# Nanobody variants against ribosomal protein bS16

The target was bS16, a protein of the small subunit of the bacterial ribosome.

Target sequence: MLKIRLSRAGRKHIPFFHIVLTEHKQSAKHGYIKVLGFYNPITKELKFDEKDAASYIANGAQYSETLVKVLERSKK

Starting nanobody (VHH): QLQLVESGGGLVQAGGSLRLSCTASGSPDLMGWFRQGPGKEREFVAVIIISLDVIYYVDSVKGRFTISRDNAKNTLYLQMNSLKSEDTAVYYCAASESLTDSWSYWGKGTRVTVSS

Structure prediction before any mutation:
């Protein structure tokens, strides 16, 4: 089962996230199939390939709860 | 206990149009249309991620099919134009209550037949 979630990618003390497609069971170290975007929680900058993500959602992938909250805030 | 009721299927000649409707008994976050043609596996046709206002179509229907919705009625539409014989299928409405879940609710389907 595929999941779309945030993966920490920033330097020590500088939070930054990739938005990634993963297998549900994969560790972050082996972790992701594809990068779908980026999120900077300090600046609130968000880049997300929504169309590519939607193709995986159509085939049964799920968003993480944290990513849903980030995406919903960005649309408000 | 989200329930989905489709309507609008029928027989149409190639090049023609149909509009499918799907009414949900609640307020899902994810809705879409899938289809299963004779002897084929079910495939997605179109999806809307309602909370994000994102729409996506399978390549074979882009430019011919349009998804839309009426939030007040919890109704999803699929406008199908320029229909081809390969569009012949049972069309299913599907939904999920949350984006953290997957396609948990399915309608019974509505049959679309495109004659050549």
């Amino acid at each position: 089962m595929l999941k779309i979630r945030l993966s920490r990618a920033g330097r020590k003390h500088i939070p930054f996230f990739h938005i990634v497609l993963t297998e549900h069971k994969q560790s972050a170290k082996h972790g992701y199939i594809k990068v779908l975007g980026f999120y900077n929680p300090i600046t609130k900058e968000l880049k997300f390939d929504e169309k590519d993500a939607a193709s995986y959602i159509a085939n049964g992938a799920q968003y993480s709860e944290t990513l849903v909250k980030v995406l919903e805030r960005s649309k408000k | 206990q989200l329930q989905l009721v489709e309507s609008g299927g029928g027989l149409v000649q190639a090049g023609g149009s149909l509009r499918l409707s799907c009414t949900a008994s609640g307020s899902p976050d994810l809705m879409g249309w899938f289809r299963q043609g004779p002897g084929k596996e079910r495939e997605f046709v179109a999806v809307i991620i309602i909370s994000l206002d994102v729409i996506y179509y399978v390549d074979s229907v882009k430019g011919r099919f349009t998804i839309s919705r009426d939030n007040a009625k919890n109704t999803l539409y699929l406008q199908m134009n320029s229909l081809k014989s390969e569009d012949t299928a049972v069309y299913y409405c599907a939904a999920s209550e949350s984006l953290t879940d997957s396609w948990s609710y399915w309608g019974k389907g509505t049959r679309v037949t495109v004659s050549s």

The site ran from target Glu50 to Lys75, taking in two helical stretches and the loop between them, which carries Gly60, Gln62 and Tyr63. Residues are numbered sequentially along each chain, not by an antibody scheme. All structures and binding outcomes here were computed, and none was measured in an assay. Each variant was made from, and compared with, the best design so far, called the reference.

1. The swap I49L, in the binder's CDR2, improved predicted binding and was kept. Both side chains rested against target Tyr63, but hydrogen bonds appeared elsewhere, from binder Ser51 to target Glu72 and from binder Ser102 to the backbone of target Gly60. Leucine branches farther from the backbone, which may have let the binder settle differently.

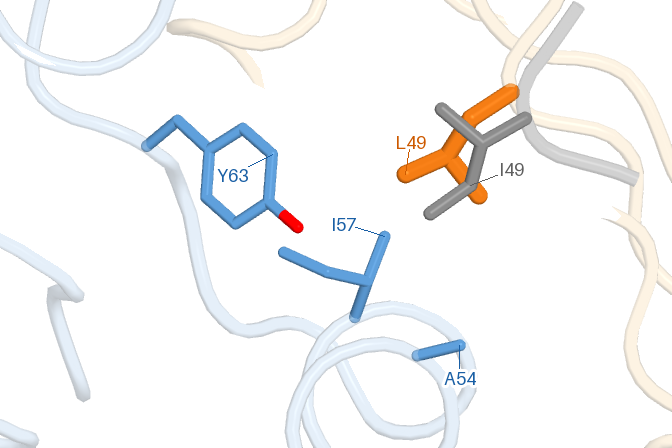
I49L beside target Ala54, Ile57 and Tyr63, with the old side chain gray, the new one orange and target residues blue. Each close-up shows one of several predicted models, with close polar atoms joined by dashes; a bond that most other predictions lack is treated as absent in the text.

2. L30R, in CDR1, ranked lower. Leucine had lain against target Ile57. Arginine kept that contact and hydrogen-bonded to the backbone of target Ile57 and Ala61, while binder Thr100 gained a backbone hydrogen bond to target Gln62. These bonds may not have repaid the cost of putting a charge beside a hydrophobic residue.

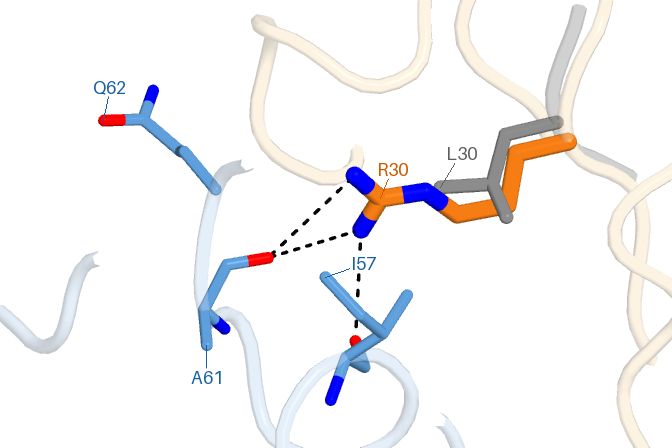
L30R with target Ile57, Ala61 and Gln62.

3. With D101R, in CDR3, computed binding went up, and this variant became the reference. Aspartate and arginine each only grazed target Gln62, so direct contacts did not explain the gain. A longer-range effect of reversing the charge was one possibility.

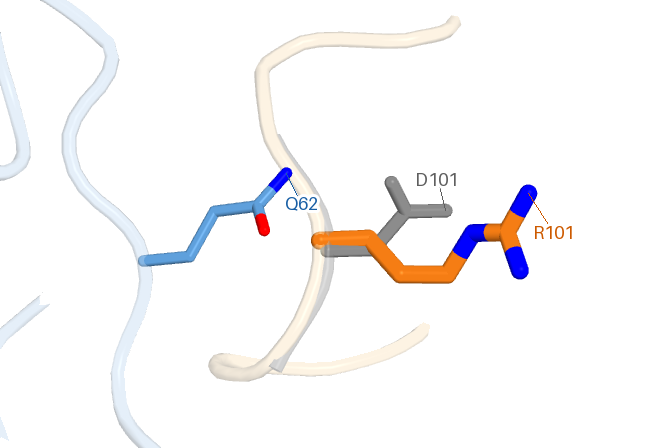
D101R near target Gln62.

4. S102P, at the next CDR3 position, greatly reduced predicted binding. Serine had been in only light contact with target Gly60 and Gln62, whereas proline pressed against both. Proline also restricts the backbone and lacks both the amide hydrogen and the hydroxyl, which could have outweighed the closer packing.

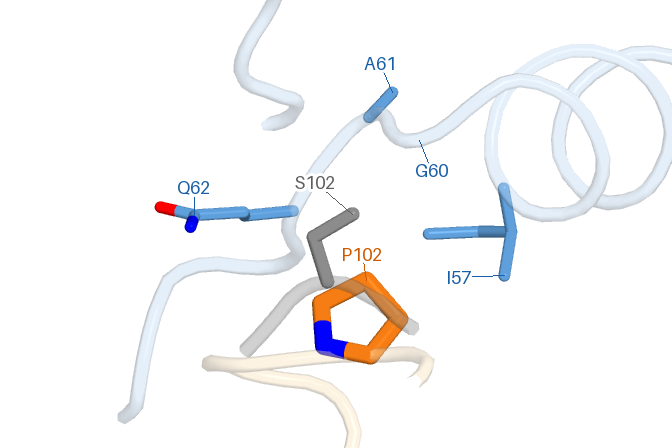
S102P with target Ile57, Gly60, Ala61 and Gln62.

5. The CDR1 swap D29Y ranked far lower. Aspartate had sat near the like charge of target Glu72, an apparent flaw, yet with tyrosine the binder could not be placed reliably. The contacts gave no reason for the loss.

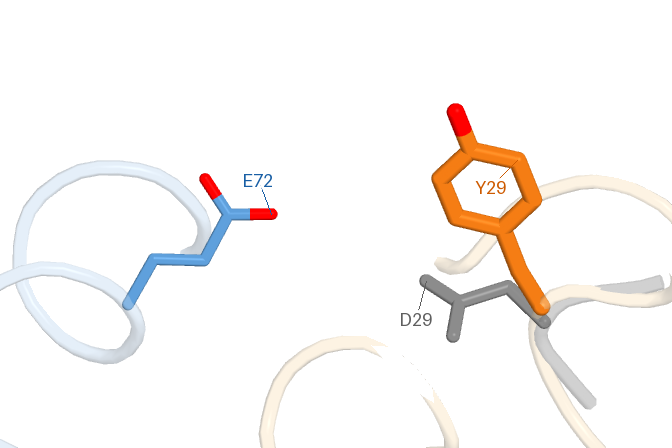
D29Y near target Glu72.

6. V47F, just before CDR2, was computed to be strongly unfavorable. Valine had scarcely reached target Ala54 and Ala58, while phenylalanine packed against Ala54 and Ile57. However, binder Leu49 and Leu52 lost their contact with target Tyr63, and binder Ser51 its packing with target Glu72. The bulky ring probably pushed CDR2 away from its seat.

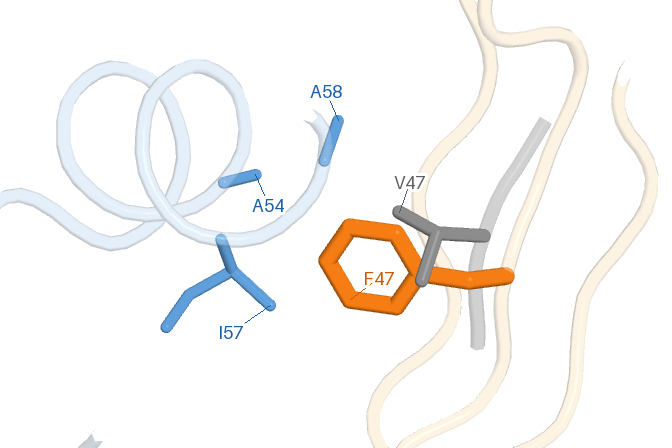
V47F with target Ala54, Ile57 and Ala58.

7. Computed binding went down with L52I, in CDR2. Both isomers touched target Tyr63, Leu71 and Glu72, so no lost partner explained the result. Isoleucine's branch next to the backbone may have suited this surface or the binder's loop less well.

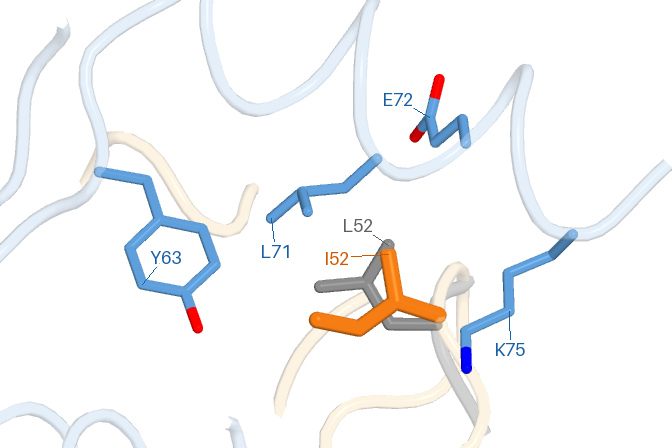
L52I with target Tyr63, Leu71, Glu72 and Lys75.

8. S102L ranked far below the reference. Serine had only brushed target Gly60 and Gln62, and the leucine variant had no dependable binding arrangement. A larger hydrophobic side chain may have been hard to accommodate against this polar stretch of the target loop.

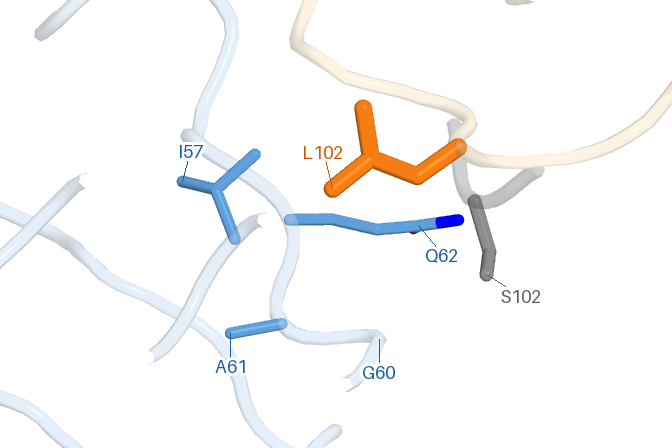
S102L with target Ile57, Gly60, Ala61 and Gln62.

9. Together, P28A and Y56G improved predicted binding, and both were carried forward. Position 28, in CDR1, had no lasting target contact in either form. Tyr56, just past CDR2, had leaned on target Ala54 and Ser55, whereas glycine hardly met Ala54. Binder Val47 now packed against target Ala58 and binder Ser102 against target Gln62, though binder Ser51 stopped packing with target Glu72. Removing the ring may have let the binder reseat, but neither swap was tested alone.

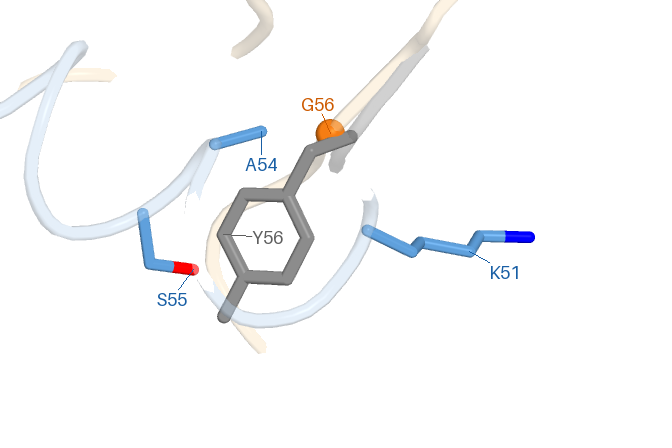
Y56G with target Lys51, Ala54 and Ser55.

10. D29L sent computed binding sharply down. It removed the like-charge pairing with target Glu72, but leucine found no steady partner. Binder Leu49 also lost contact with target Ile57, and binder Ser102 its packing with target Gln62. Since tyrosine fared badly too, aspartate may have helped shape CDR1, or simply suited an exposed position.

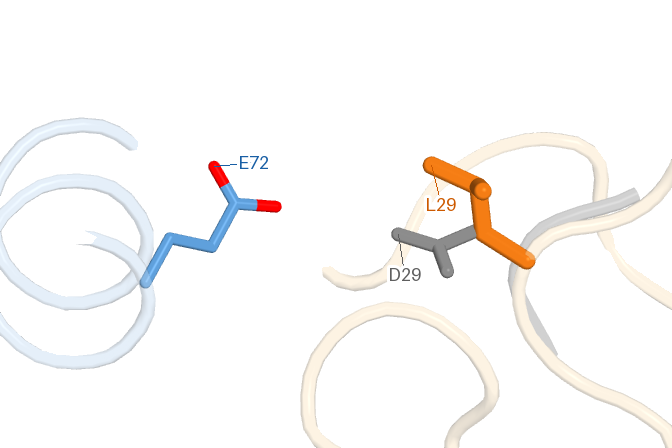
D29L near target Glu72.

11. Predicted binding was much reduced by L99E, in CDR3. Leucine had packed against target Tyr63 and Val68 while its backbone hydrogen-bonded to that of Tyr63. With glutamate, no trustworthy complex emerged, probably because a carboxylate is costly to bury against hydrophobic side chains.

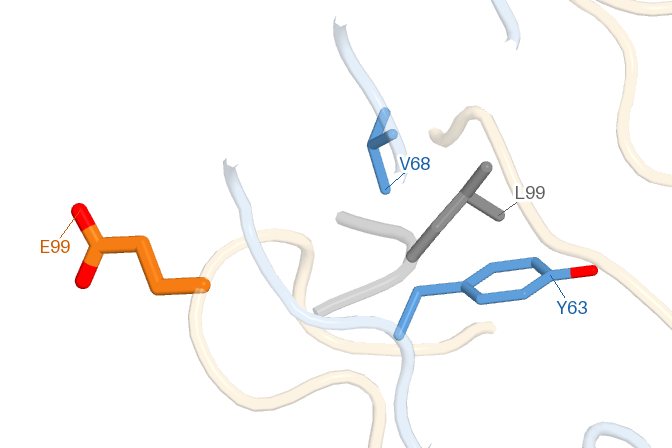
L99E laid onto the earlier design's pose, with target Tyr63 and Val68.

12. The pair G56Y and R101E ranked lower. The restored tyrosine lay against target Lys51, Ala54 and Ser55, and glutamate, like arginine, merely skimmed target Gln62. Binder Ser51 regained packing with target Glu72 and binder Trp103 gained a hydrogen bond to the backbone of target Ile57, but binder Leu52 lost its backbone hydrogen bond to target Lys75. The ring, the negative charge or both could have been responsible.

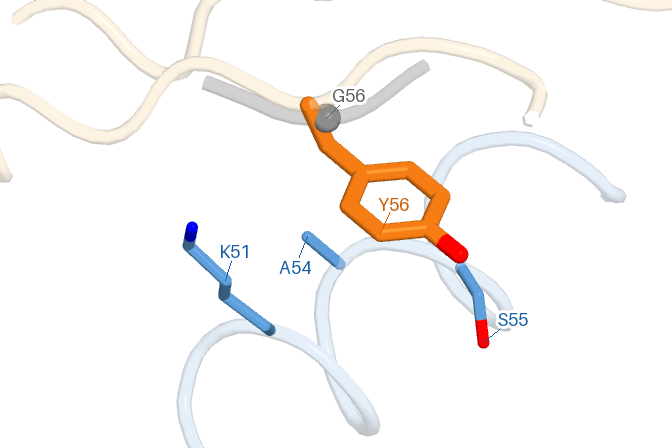
G56Y with target Lys51, Ala54 and Ser55.

13. L30V was computed to be unfavorable. Leucine had reached target Ile57, but the shorter valine made no consistent contact. Binder Leu49 also came away from target Ile57 and Tyr63, and binder Ser102 from target Gln62, suggesting that leucine's reach helped seat other parts of the interface.

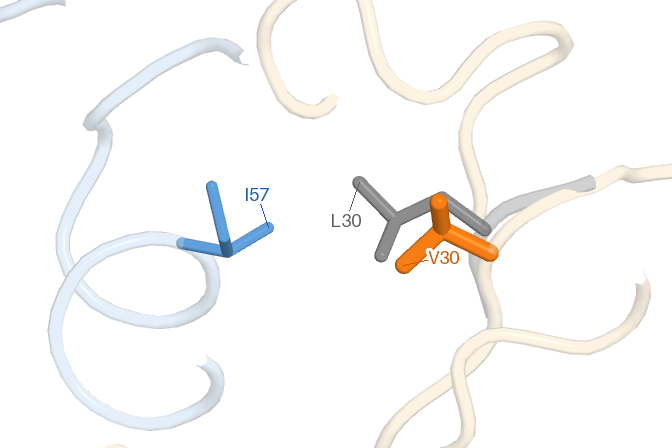
L30V near target Ile57.

14. With L52K, computed binding fell steeply. Leucine had nestled against target Leu71, Glu72 and Lys75, with a backbone hydrogen bond to Lys75. Although lysine could in principle pair with a nearby glutamate, the binder's placement became uncertain. The position appeared to depend on leucine's hydrophobic shape.

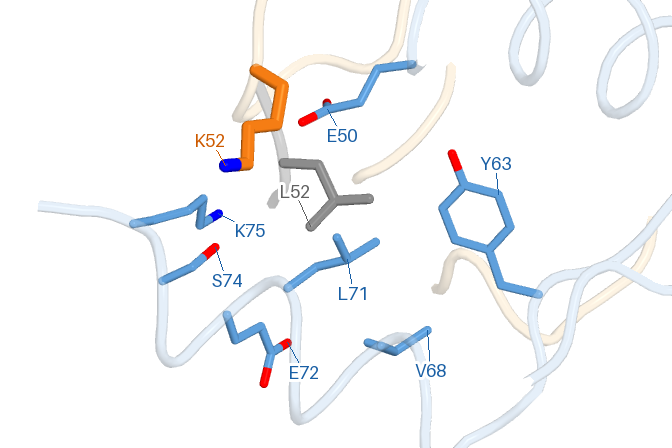
L52K with target Glu50, Tyr63, Val68, Leu71, Glu72, Ser74 and Lys75.

15. S102H reduced predicted binding. Serine had by now been packing against target Gln62. Histidine kept that contact, reached target Met1 and hydrogen-bonded to the backbone of target Gly60, but binder Leu49 lost target Ile57. As with proline and leucine, a residue larger than serine seemed to disturb the overall fit.

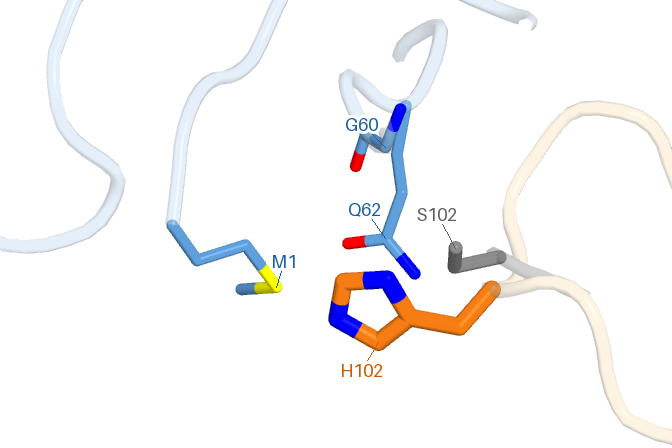
S102H with target Met1, Gly60 and Gln62.

16. A28P with R101T left predicted binding essentially unchanged, and the reference was retained. Position 28 still had no steady contact, and threonine, like arginine, only grazed target Gln62. Unless the two effects cancelled, neither alanine nor arginine was specifically needed.

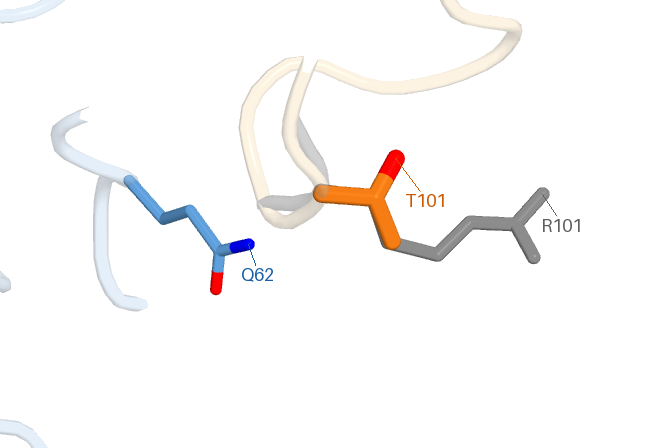
R101T near target Gln62.

17. L99Q ranked much lower. Where leucine had covered target Tyr63 and Val68, glutamine gave no well-defined complex. Because glutamine is neutral, charge alone was unlikely to explain the earlier result with glutamate, and lost hydrophobic packing fitted both.

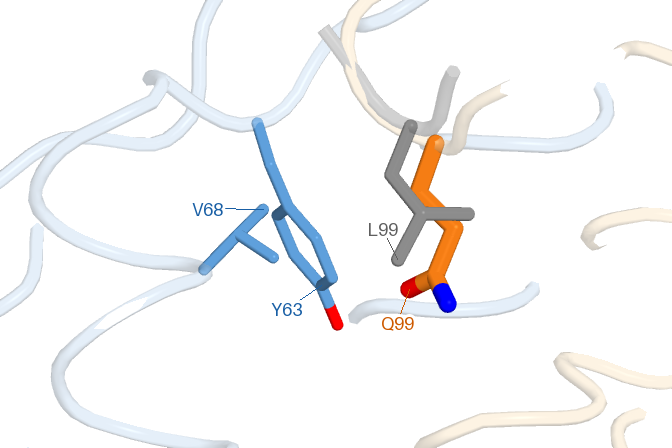
L99Q with target Tyr63 and Val68.

18. L99D was computed to be highly unfavorable. Leucine's packing with target Tyr63 and Val68 and its backbone bond to Tyr63 gave way to an uncertain placement. Short and charged, aspartate presumably could not replace that nonpolar surface any more than glutamate or glutamine could.

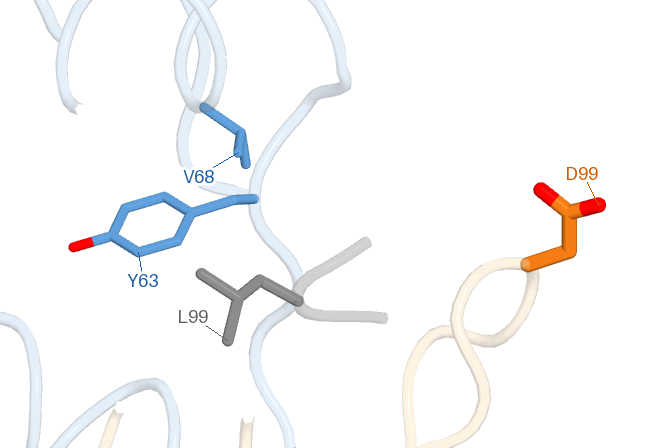
L99D laid onto the earlier design's pose, with target Tyr63 and Val68.

The best design was variant 9, carrying P28A, I49L, Y56G and D101R. It ranked far higher than the start, and its interface was predicted with confidence.

Final sequence: QLQLVESGGGLVQAGGSLRLSCTASGSADLMGWFRQGPGKEREFVAVILISLDVIGYVDSVKGRFTISRDNAKNTLYLQMNSLKSEDTAVYYCAASESLTRSWSYWGKGTRVTVSS

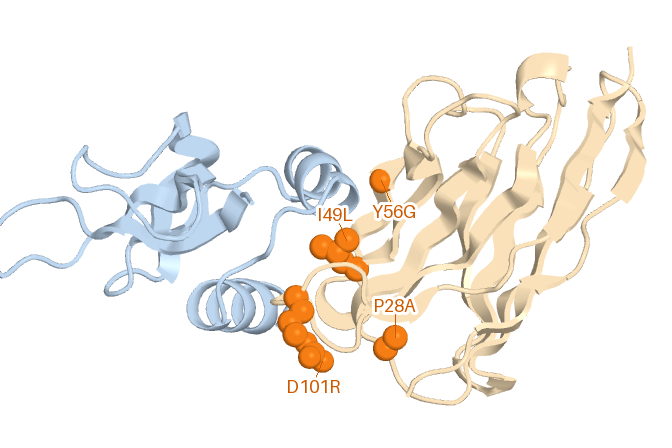
The whole final complex, with the target pale blue, the binder pale orange and the side chains that differ from the start as orange spheres.

The predictions favored a binder that covered the target's hydrophobic residues with leucines. Binder Leu99 met target Tyr63 and Val68 and paired with the Tyr63 backbone, Leu52 met target Leu71, Glu72 and Lys75, Leu49 met target Ile57 and Tyr63, and Leu30 met target Ile57. Shape appeared to count, since isoleucine at 49 or 52 and valine at 30 all ranked below leucine. Around this core, binder Phe44 and Trp103 lay against target Ala58, Val54 against target Glu50 and Thr100 against target Glu65, while binder Ser51 hydrogen-bonded to target Glu72. Those supporting positions were never varied.

Elsewhere on the binder, the predictions favored small residues: valine at 47, serine at 102 and, less certainly, glycine at 56. They preferred aspartate at 29 despite its acidic neighbor on the target, and arginine over aspartate at 101, where threonine also seemed tolerated. They argued against polar or charged replacements for the leucines at 30, 52 and 99, against tyrosine or leucine at 29, and against added bulk at 47 or 102, even when it brought new contacts.